Client: My target is an XRE family transcriptional regulator from Gammaproteobacteria. The site is an exposed strand near its C-terminus, flanked by loops and a helix, and the binder is a 73-residue minibinder.

Target sequence: MSKLAQKIKLRMSELGINQQELAELVGLSQVSVHKLVSGKTGSTTKIFEIAKALQCDPSWLVGDEDVPVEINHTKSAAESNANWSGGIETWDDSTPLRDDEVEIPFLNEVELSAGNGAVCSKEYEGPKLRFSKATLRRGNIQQENVVCVNISGNSMEPVMPNRATVGVDTGEKYVVDGDIYAIDHDGLLRIKILQNLPGGGLRLRSFNSDEYPDENYDAESRKLIRIIGRIFWYSVLTFK

Starting binder: GEVVLLIRVEDENGNVVEFEVVIDIDDDDGDVALVEVLQLRGPPDRETQLEATRVMRREVREVIREYRRRRRR

Here is the predicted structure of the unmutated complex.
């Protein structure tokens, strides 16, 4: 059972809330709540609502700490600012796909890293997001290259806030200075502004530069950084 | 309802950022359910992108405010 599921169960028990009540509080179906509690991935768009309904800290809820341990987080040398799996719930496949829609996979970091630049090596069965074909056409984006991930943390604020969903074009791996990329940095998924440096180096930049200063890597240390793809799209789900 | 904005921001140096923004606004209460941003053209630098984002967010808020005003008549 995932730590997320364990923490949700713990808080539900402590508050005396059943699955139906949690579903109503957060705007999910009872089936969706059941999937969360049983250890399947849930929607990232609802993590804050779940935390609010369960009267707990969202970072505790999604963190890697064991239940019921408080965790100390530090802004260490290389932060992870995106989450792979378990963030967004794919919903009810019974709704027909519209002619102007396509389904885009959410990949976990193992699948994306293991793709080795070939994202079609195996059929995908995980969670999906429905996308407008017009959006992809306007961005000149090939559907088969697109994956989605979630932002975690505040390093790309105010442009891409915590819990934003971002679209990654895995066909665009050449660094254009100033563009935003998803990268595999020594096993960490990171989303950063990239800039080529003289001598084959790479600069990683955050929009929240006060808290997250620029990181410069020479050609040798850059070898630990693999470009996954260019960010072309993002969404923010709440303005209430 | 769905509102689509095309926003072009040009700074003093001629750097351009272009967005297509889709705003999903609840027809019943005017709540915004989703804002999707497609970056059609990126800037060469971070400061231009930050300013362009500030401008884009201001335009989105104005559209939301005008939409709500019309719904309350």
């Amino acid at each position: 059972m995932s730590k997320l599921a364990q923490k949700i169960k713990l808080r539900m028990s402590e508050l005396g809330i059943n699955q139906q009540e949690l579903a109503e509080l957060v705007g999910l179906s009872q089936v969706s709540v059941h999937k969360l509690v049983s250890g399947k991935t849930g929607s990232t768009t609802k993590i804050f609502e779940i935390a609010k309904a369960l009267q707990c800290d969202p970072s505790w809820l999604v963190g890697d700490e064991d239940v019921p341990v408080e965790i100390n987080h530090t802004k260490s040398a290389a932060e992870s600012n995106a989450n792979w799996s378990g963030g967004i719930e794919t919903w009810d496949d019974s709704t027909p796909l519209r002619d102007d829609e396509v389904e885009i996979p959410f990949l976990n970091e193992v699948e994306l890293s293991a793709g080795n630049g070939a994202v079609c090596s195996k059929e995908y069965e995980g969670p999906k997001l429905r996308f407008s074909k017009a959006t992809l056409r306007r961005g000149n984006i090939q559907q088969e290259n697109v994956v989605c991930v979630n932002i975690s943390g505040n390093s790309m604020e105010p442009v891409m806030p915590n819990r934003a969903t971002v679209g990654v074009d895995t066909g665009e791996k050449y660094v254009v200075d100033g563009d935003i990329y998803a990268i595999d940095h020594d096993g960490l998924l990171r989303i950063k502004i990239l800039q080529n440096l003289p001598g084959g180096g790479l600069r990683l930049r955050s929009f929240n530069s006060d808290e997250y200063p620029d990181e410069n890597y020479d050609a040798e240390s850059r070898k630990l950084i693999r470009i996954i793809g260019r960010i072309f799209w993002y969404s923010v789900l709440t303005f209430k | 309802g769905e509102v689509v904005l095309l926003i072009r921001v040009e700074d003093e140096n001629g750097n351009v950022v272009e967005f297509e923004v889709v705003i999903d606004i609840d027809d019943d209460d005017g709540d915004v359910a989703l804002v999707e941003v497609l970056q059609l053209r990126g800037p060469p630098d971070r400061e231009t992108q930050l300013e362009a984002t500030r401008v884009m967010r201001r335009e989105v808020r104005e559209v939301i405010r005008e939409y709500r005003r019309r719904r309350r008549r």

How do they meet?

Consultant: Every structure and binding effect I describe is computed, not measured. The binder's third strand pairs with the target strand running from F232 to L237. The binder's helix lies against target P158, V159 and F207, while binder E20 forms a salt bridge with target R138. Each round is compared with the template, meaning the best design so far.

Client: What does L34I+Q49N do to the starting design?

Consultant: It is predicted to diminish binding. In the template, binder L34 rests against target L237, and binder Q49 against target F207. The variant has no reliable bound arrangement, so its contacts cannot be read. Altered branching at 34 or shorter reach at 49 could loosen the fit.

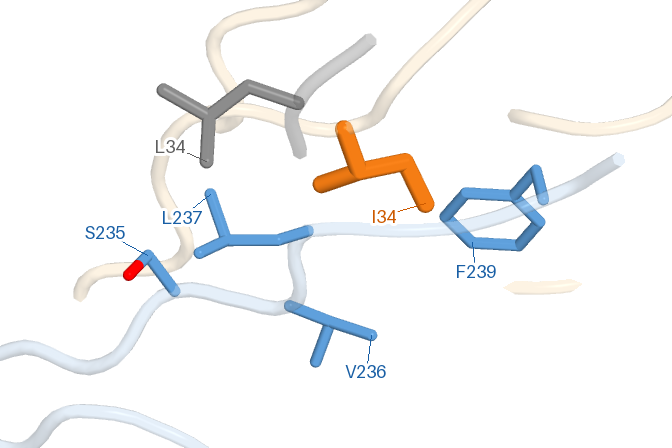
L34I overlaid on the template's pose near target S235, V236, L237 and F239, with the old side chain gray, the new one orange and target residues blue. These views use one predicted model apiece and draw its polar contacts as dashes; the text counts only contacts that most of the models share.

Client: What about L40Y+T53L?

Consultant: This pair is also predicted to diminish binding. Binder L40 originally grazes target R138 and G139, and T53, on the binder's helix, meets target V159. The variant cannot be placed with confidence, which leaves the cause unexplained.

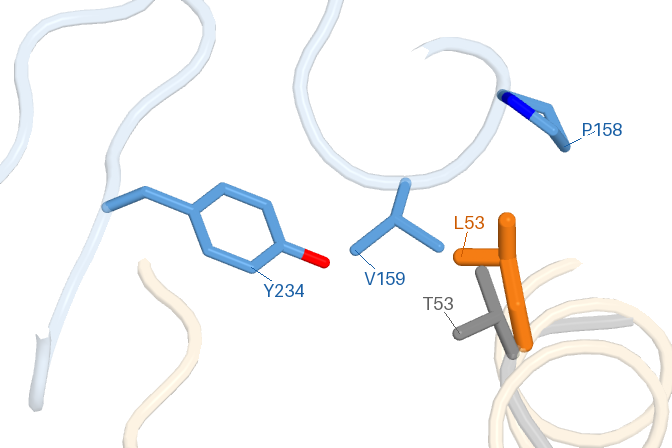
T53L overlaid on the template's pose, beside target P158, V159 and Y234.

Client: And V32Y+L38N?

Consultant: Binding is predicted to diminish, again without a dependable pose. In the template, binder loop residue V32 touches target F239, and binder strand residue L38 sits against target T135 and F232. A short, polar asparagine plausibly suits that aromatic neighbor poorly, though the tyrosine may share the blame.

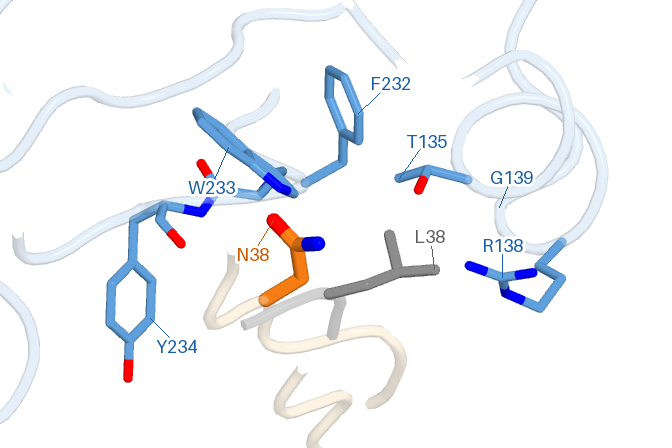
L38N overlaid on the template's pose, among target T135, R138, G139 and F232.

Client: How does Q39L+Q49H fare?

Consultant: It is predicted to boost binding greatly, and it becomes the template. Binder Q39 offers only backbone hydrogen bonding to target F232; L39 keeps that and adds nonpolar contact with the same residue. On the binder's helix, H49 retains target F207 and also reaches V159. The pose shifts, bringing binder V32 against target L237. Better coverage of hydrophobic surface is the likely reason, but neither mutation can take the credit alone.

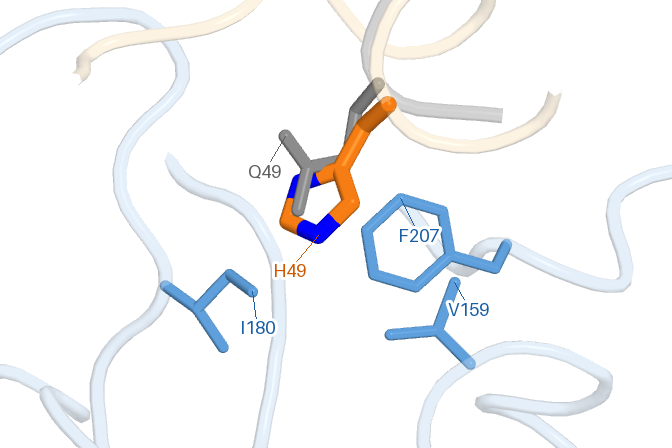
Q49H with target V159, I180 and F207.

Client: What happens with L34Q+R46Q?

Consultant: The prediction is diminished binding. Binder position 34 trades nonpolar contact with target L237 for a hydrogen bond to S235. On the helix, binder Q46 hydrogen-bonds to target R205, removing a close approach of positive charges, but gives up the salt bridge to target D214. The new hydrogen bonds apparently do not repay the losses.

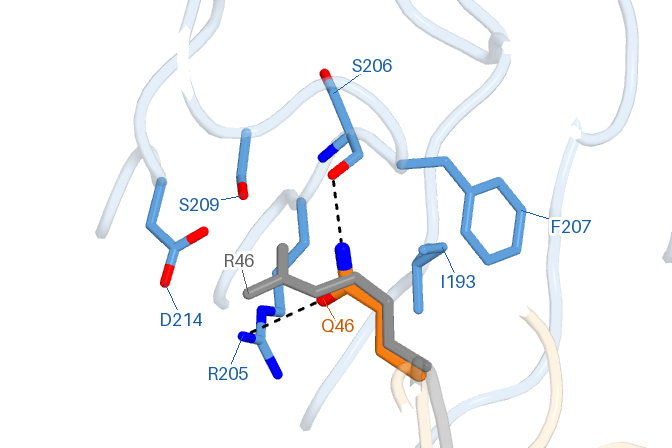
R46Q among target I193, R205, S206, F207 and D214.

Client: What comes of L39Q+R65E?

Consultant: That round is predicted to diminish binding. Binder Q39 keeps the backbone bond to target F232 but loses leucine's snug contact, and the pose moves. Binder helix position 65 has no lasting contact in either form. This points toward the lost leucine, although the charge reversal could act indirectly.

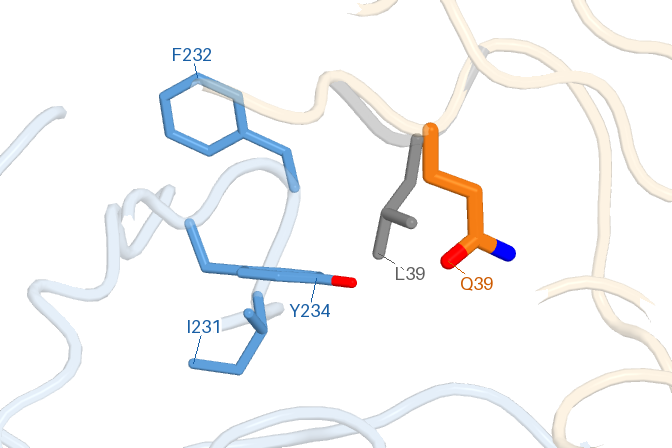
L39Q beside target I231, F232 and Y234.

Client: And E36F+L50Y?

Consultant: Together they are predicted to diminish binding sharply. In the template, binder E36 lies across target W233 and S235, and binder L50 nestles against target P158 and F207. No trustworthy pose remains afterward. One or both aromatic rings may be too bulky for these places.

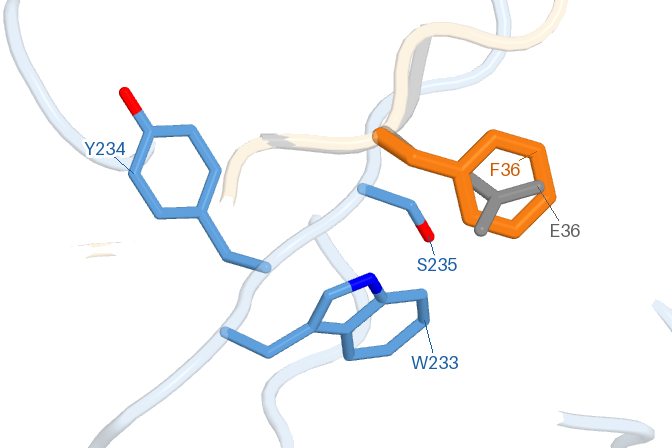
E36F with target W233, Y234 and S235.

Client: How about V32I+V37L?

Consultant: These mutations are predicted to diminish binding. Binder V32 leans on target L237, whereas I32 only brushes L237, T238 and F239. Binder L37 keeps valine's backbone bond and side-chain contact with target Y234. The visible loss is in the loop, suggesting that shape matters even between similar hydrophobic residues.

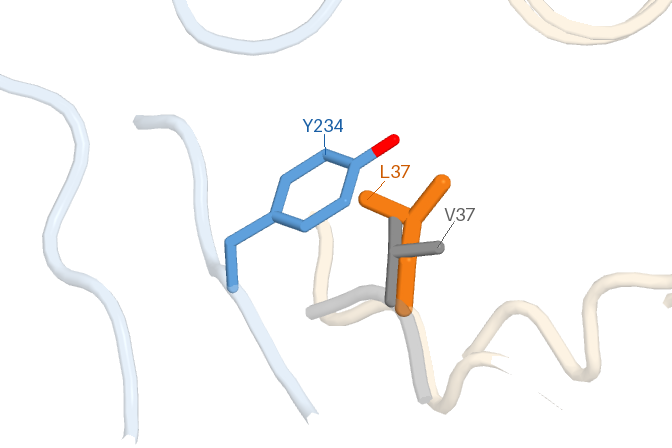
V37L next to target Y234.

Client: What is the result of E36T+R46K?

Consultant: Predicted binding diminishes. Binder T36 stays against target W233 and S235 and adds a hydrogen bond to S235. Binder K46 finds target S209, but loses arginine's bond to the S206 backbone and its salt bridge with D214, while remaining near positive R205. Charge alone may not replace arginine's longer reach and forked, hydrogen-bonding tip.

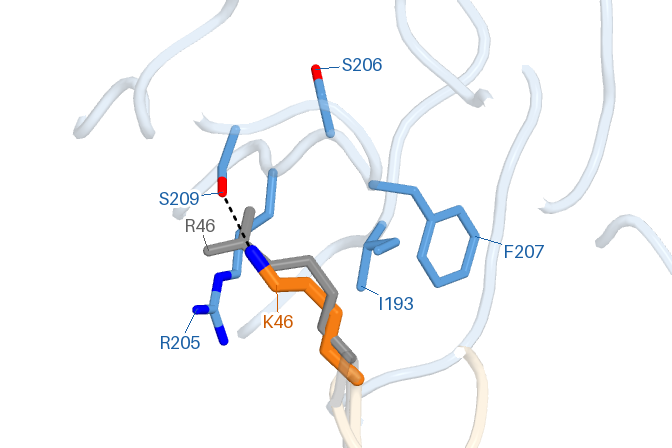
R46K, with the template overlaid on the new pose, near target I193, R205, S206, F207 and S209.

Client: What about G1M+L6D?

Consultant: This pair is predicted to boost binding, and both mutations enter the template. On the binder's first strand, L6 has no persistent target contact, but D6 forms a salt bridge with target R138, already the partner of binder E20. Binder D31 also gains a salt bridge to target K240. Position 1 makes no steady contact either way, so the aspartate is the likelier contributor, though it is not tested alone.

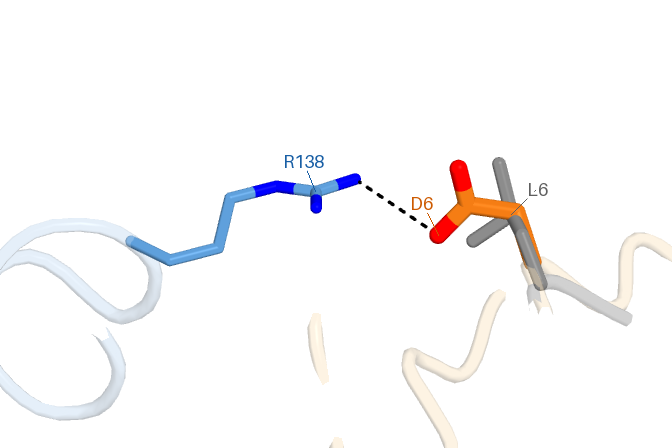
L6D beside target R138.

Client: And D27E+T53H?

Consultant: Predicted binding is essentially unchanged, so the template stays. Binder loop position 27 has no stable partner before or after. Binder H53 keeps threonine's contact with target V159, and also touches P158 and hydrogen-bonds to its backbone. However, binder R57 loses those same interactions with P158, so this looks like an even exchange.

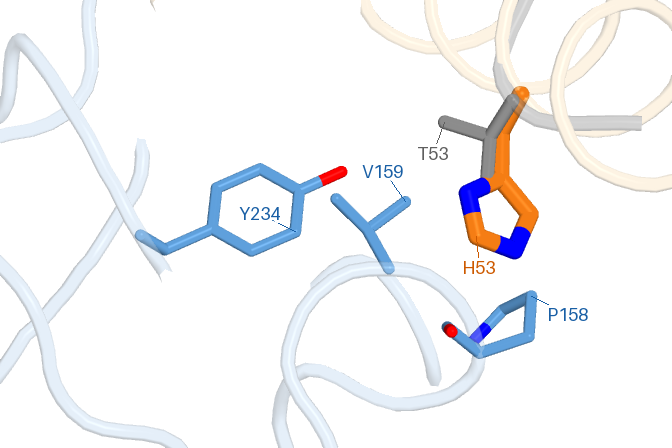
T53H with target P158, V159 and Y234.

Client: What does T53H+R58E give?

Consultant: It is predicted to leave binding about level, and it is not kept. Binder H53 again takes over target P158 from binder R57, while helix position 58 has no steady contact as either residue. The bridge from binder D31 to target K240 also disappears. The repeat suggests that a new contact adds little when it displaces a neighbor's.

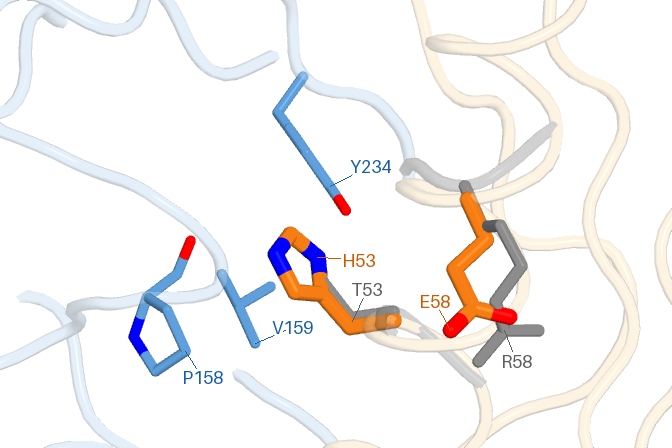
The T53H+R58E variant near target P158, V159 and Y234.

Client: How does L39Q+H49Q turn out?

Consultant: Restoring both starting glutamines is predicted to diminish binding. Binder Q39 retains only its backbone bond to target F232, and binder Q49 keeps target F207 but loses V159. Binder D6 and L40 also let go of target R138. This supports the value of L39 and H49 as a pair, perhaps partly through how they seat the whole binder.

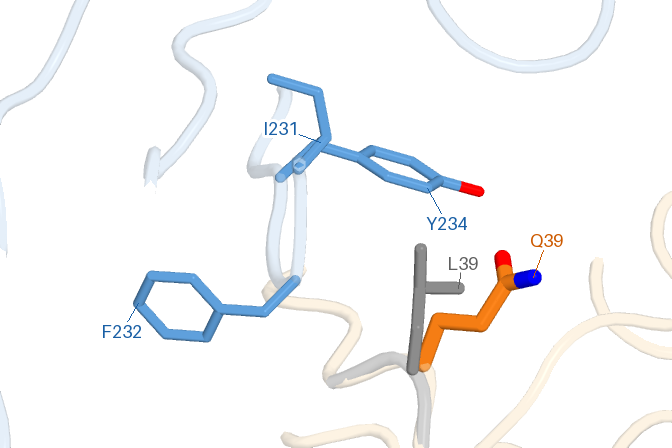
L39Q with target I231, F232 and Y234.

Client: And L38T+R46Q?

Consultant: Here binding is predicted to diminish. Binder L38 fills a patch formed by target T135, R138, G139 and F232, which the smaller threonine hardly reaches. Binder Q46 again hydrogen-bonds to target R205, but loses the D214 salt bridge and, this time, contact with F207. Either mutation could account for the decline.

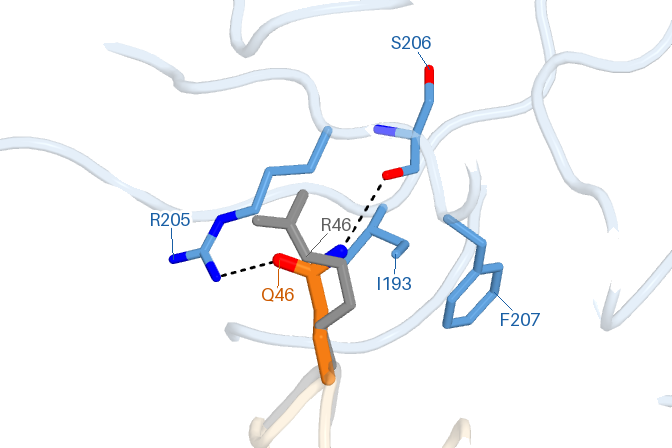
R46Q, with the template overlaid on the new pose, beside target I193, R205, S206 and F207.

Client: What follows from A33K+L40M?

Consultant: The combination is predicted to diminish binding. Binder A33 hydrogen-bonds through its backbone to target T238, whereas K33 merely skims target V236 and L237. Binder M40 touches target R138 as leucine does. The pose shifts, and binder residues 34 to 36 gain contacts, but the salt bridges from binder D6 and D31 break. Lysine may disturb the end of the strand pairing.

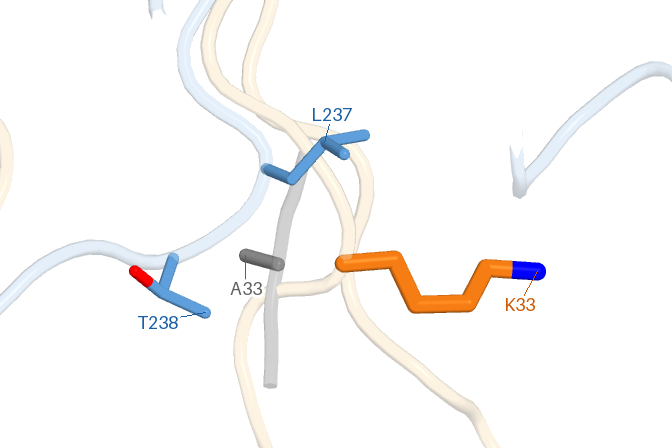
A33K near target L237 and T238.

Client: What about D31H+R46H?

Consultant: That is predicted to diminish binding by a large margin. Binder H31 loses the salt bridge to target K240 and makes only glancing contact. Binder H46 keeps target F207 but gives up I193, S206 and D214. A hydrogen bond from binder A33 to target T238 goes too. Mostly neutral histidine probably cannot replace either charge, so separate parts of the interface loosen at once.

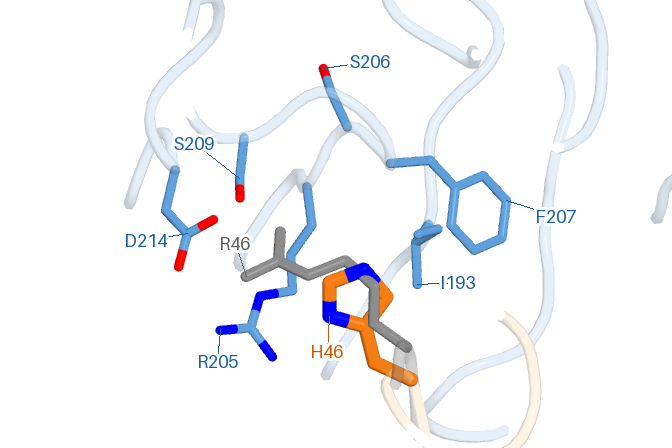
R46H among target I193, R205, S206, F207 and D214.

Client: How does D31G+V35Y do?

Consultant: Diminished binding is predicted. Binder G31 swaps the salt bridge for a backbone bond with target K240. Binder Y35 keeps its backbone pairing with target V236 and adds contact with V236 and T238, while binder R68 reaches target K240. These gains do not explain a decline; the lost charge or glycine's flexibility may outweigh them.

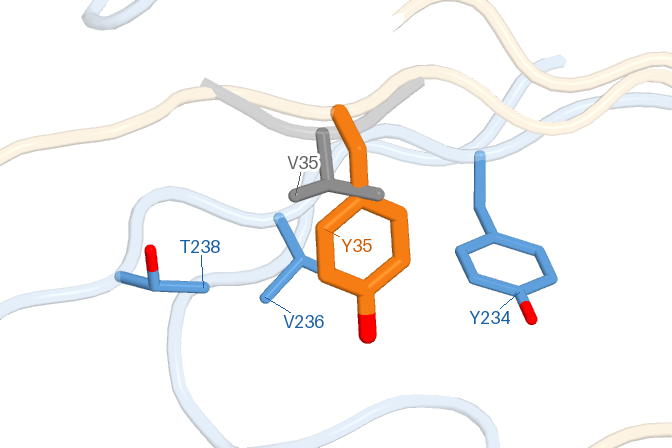
V35Y, with the template overlaid on the new pose, alongside target Y234, V236 and T238.

Client: And L34A+L38F?

Consultant: This round is predicted to diminish binding. Binder F38 keeps leucine's neighbors and also reaches target I141, and binder E36 gains a hydrogen bond to target W233. But binder A34 no longer rests on target L237, and nearby, binder D31 loses target K240 and binder A33 loses its backbone pairing with target T238. Trimming L34 may release that end of the strand, or the larger F38 may push it away.

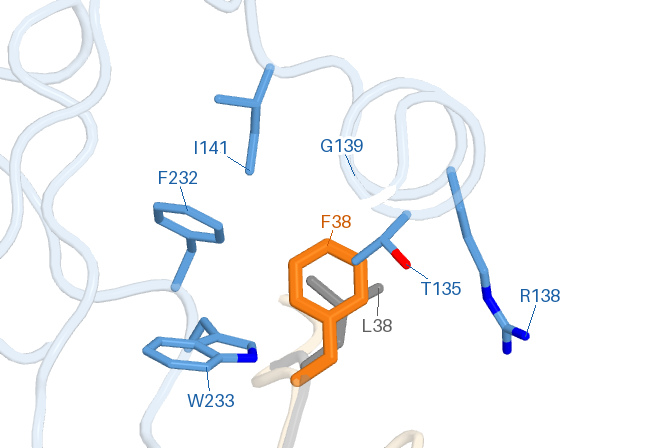
L38F surrounded by target T135, R138, G139, I141 and F232.

Client: Which design is best overall?

Consultant: The one carrying G1M+L6D+Q39L+Q49H. These mutations are predicted to boost binding greatly over the start, and the interface is modelled with confidence.

Final binder: MEVVLDIRVEDENGNVVEFEVVIDIDDDDGDVALVEVLLLRGPPDRETHLEATRVMRREVREVIREYRRRRRR

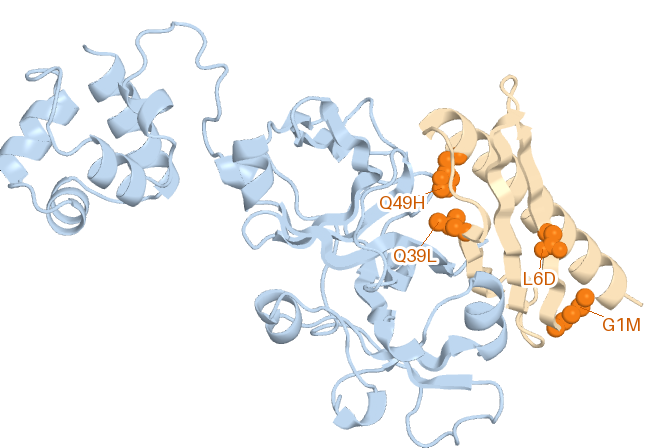
The whole final complex, with the target pale blue, the binder pale orange and side chains that differ from the start as orange spheres.

Client: So what does this target want from a binder?

Consultant: The predictions favor a strand that pairs with target T238, V236, Y234 and F232 through the backbones of binder positions 33, 35, 37 and 39. Along it, they favor leucines at 34, 38 and 39 to cover target L237 and the surface around F232. On the binder's helix, they favor H49 and L50 against the hydrophobic patch of target P158, V159 and F207, with threonine or histidine at 53.

Around that core, they favor matched charges: binder D6 and E20 toward target R138, binder D31 toward target K240, and arginine at binder 46 to reach target D214 and the S206 backbone.

Since the mutations come in pairs, preferences at single positions remain inferences. With that caution, the predictions argue against replacing binder R46, putting small or polar residues in place of those strand leucines, placing lysine at 33, or introducing aromatic rings at 36 and 50 together. They give no advantage to extra contacts that come at the cost of strand pairing or established salt bridges.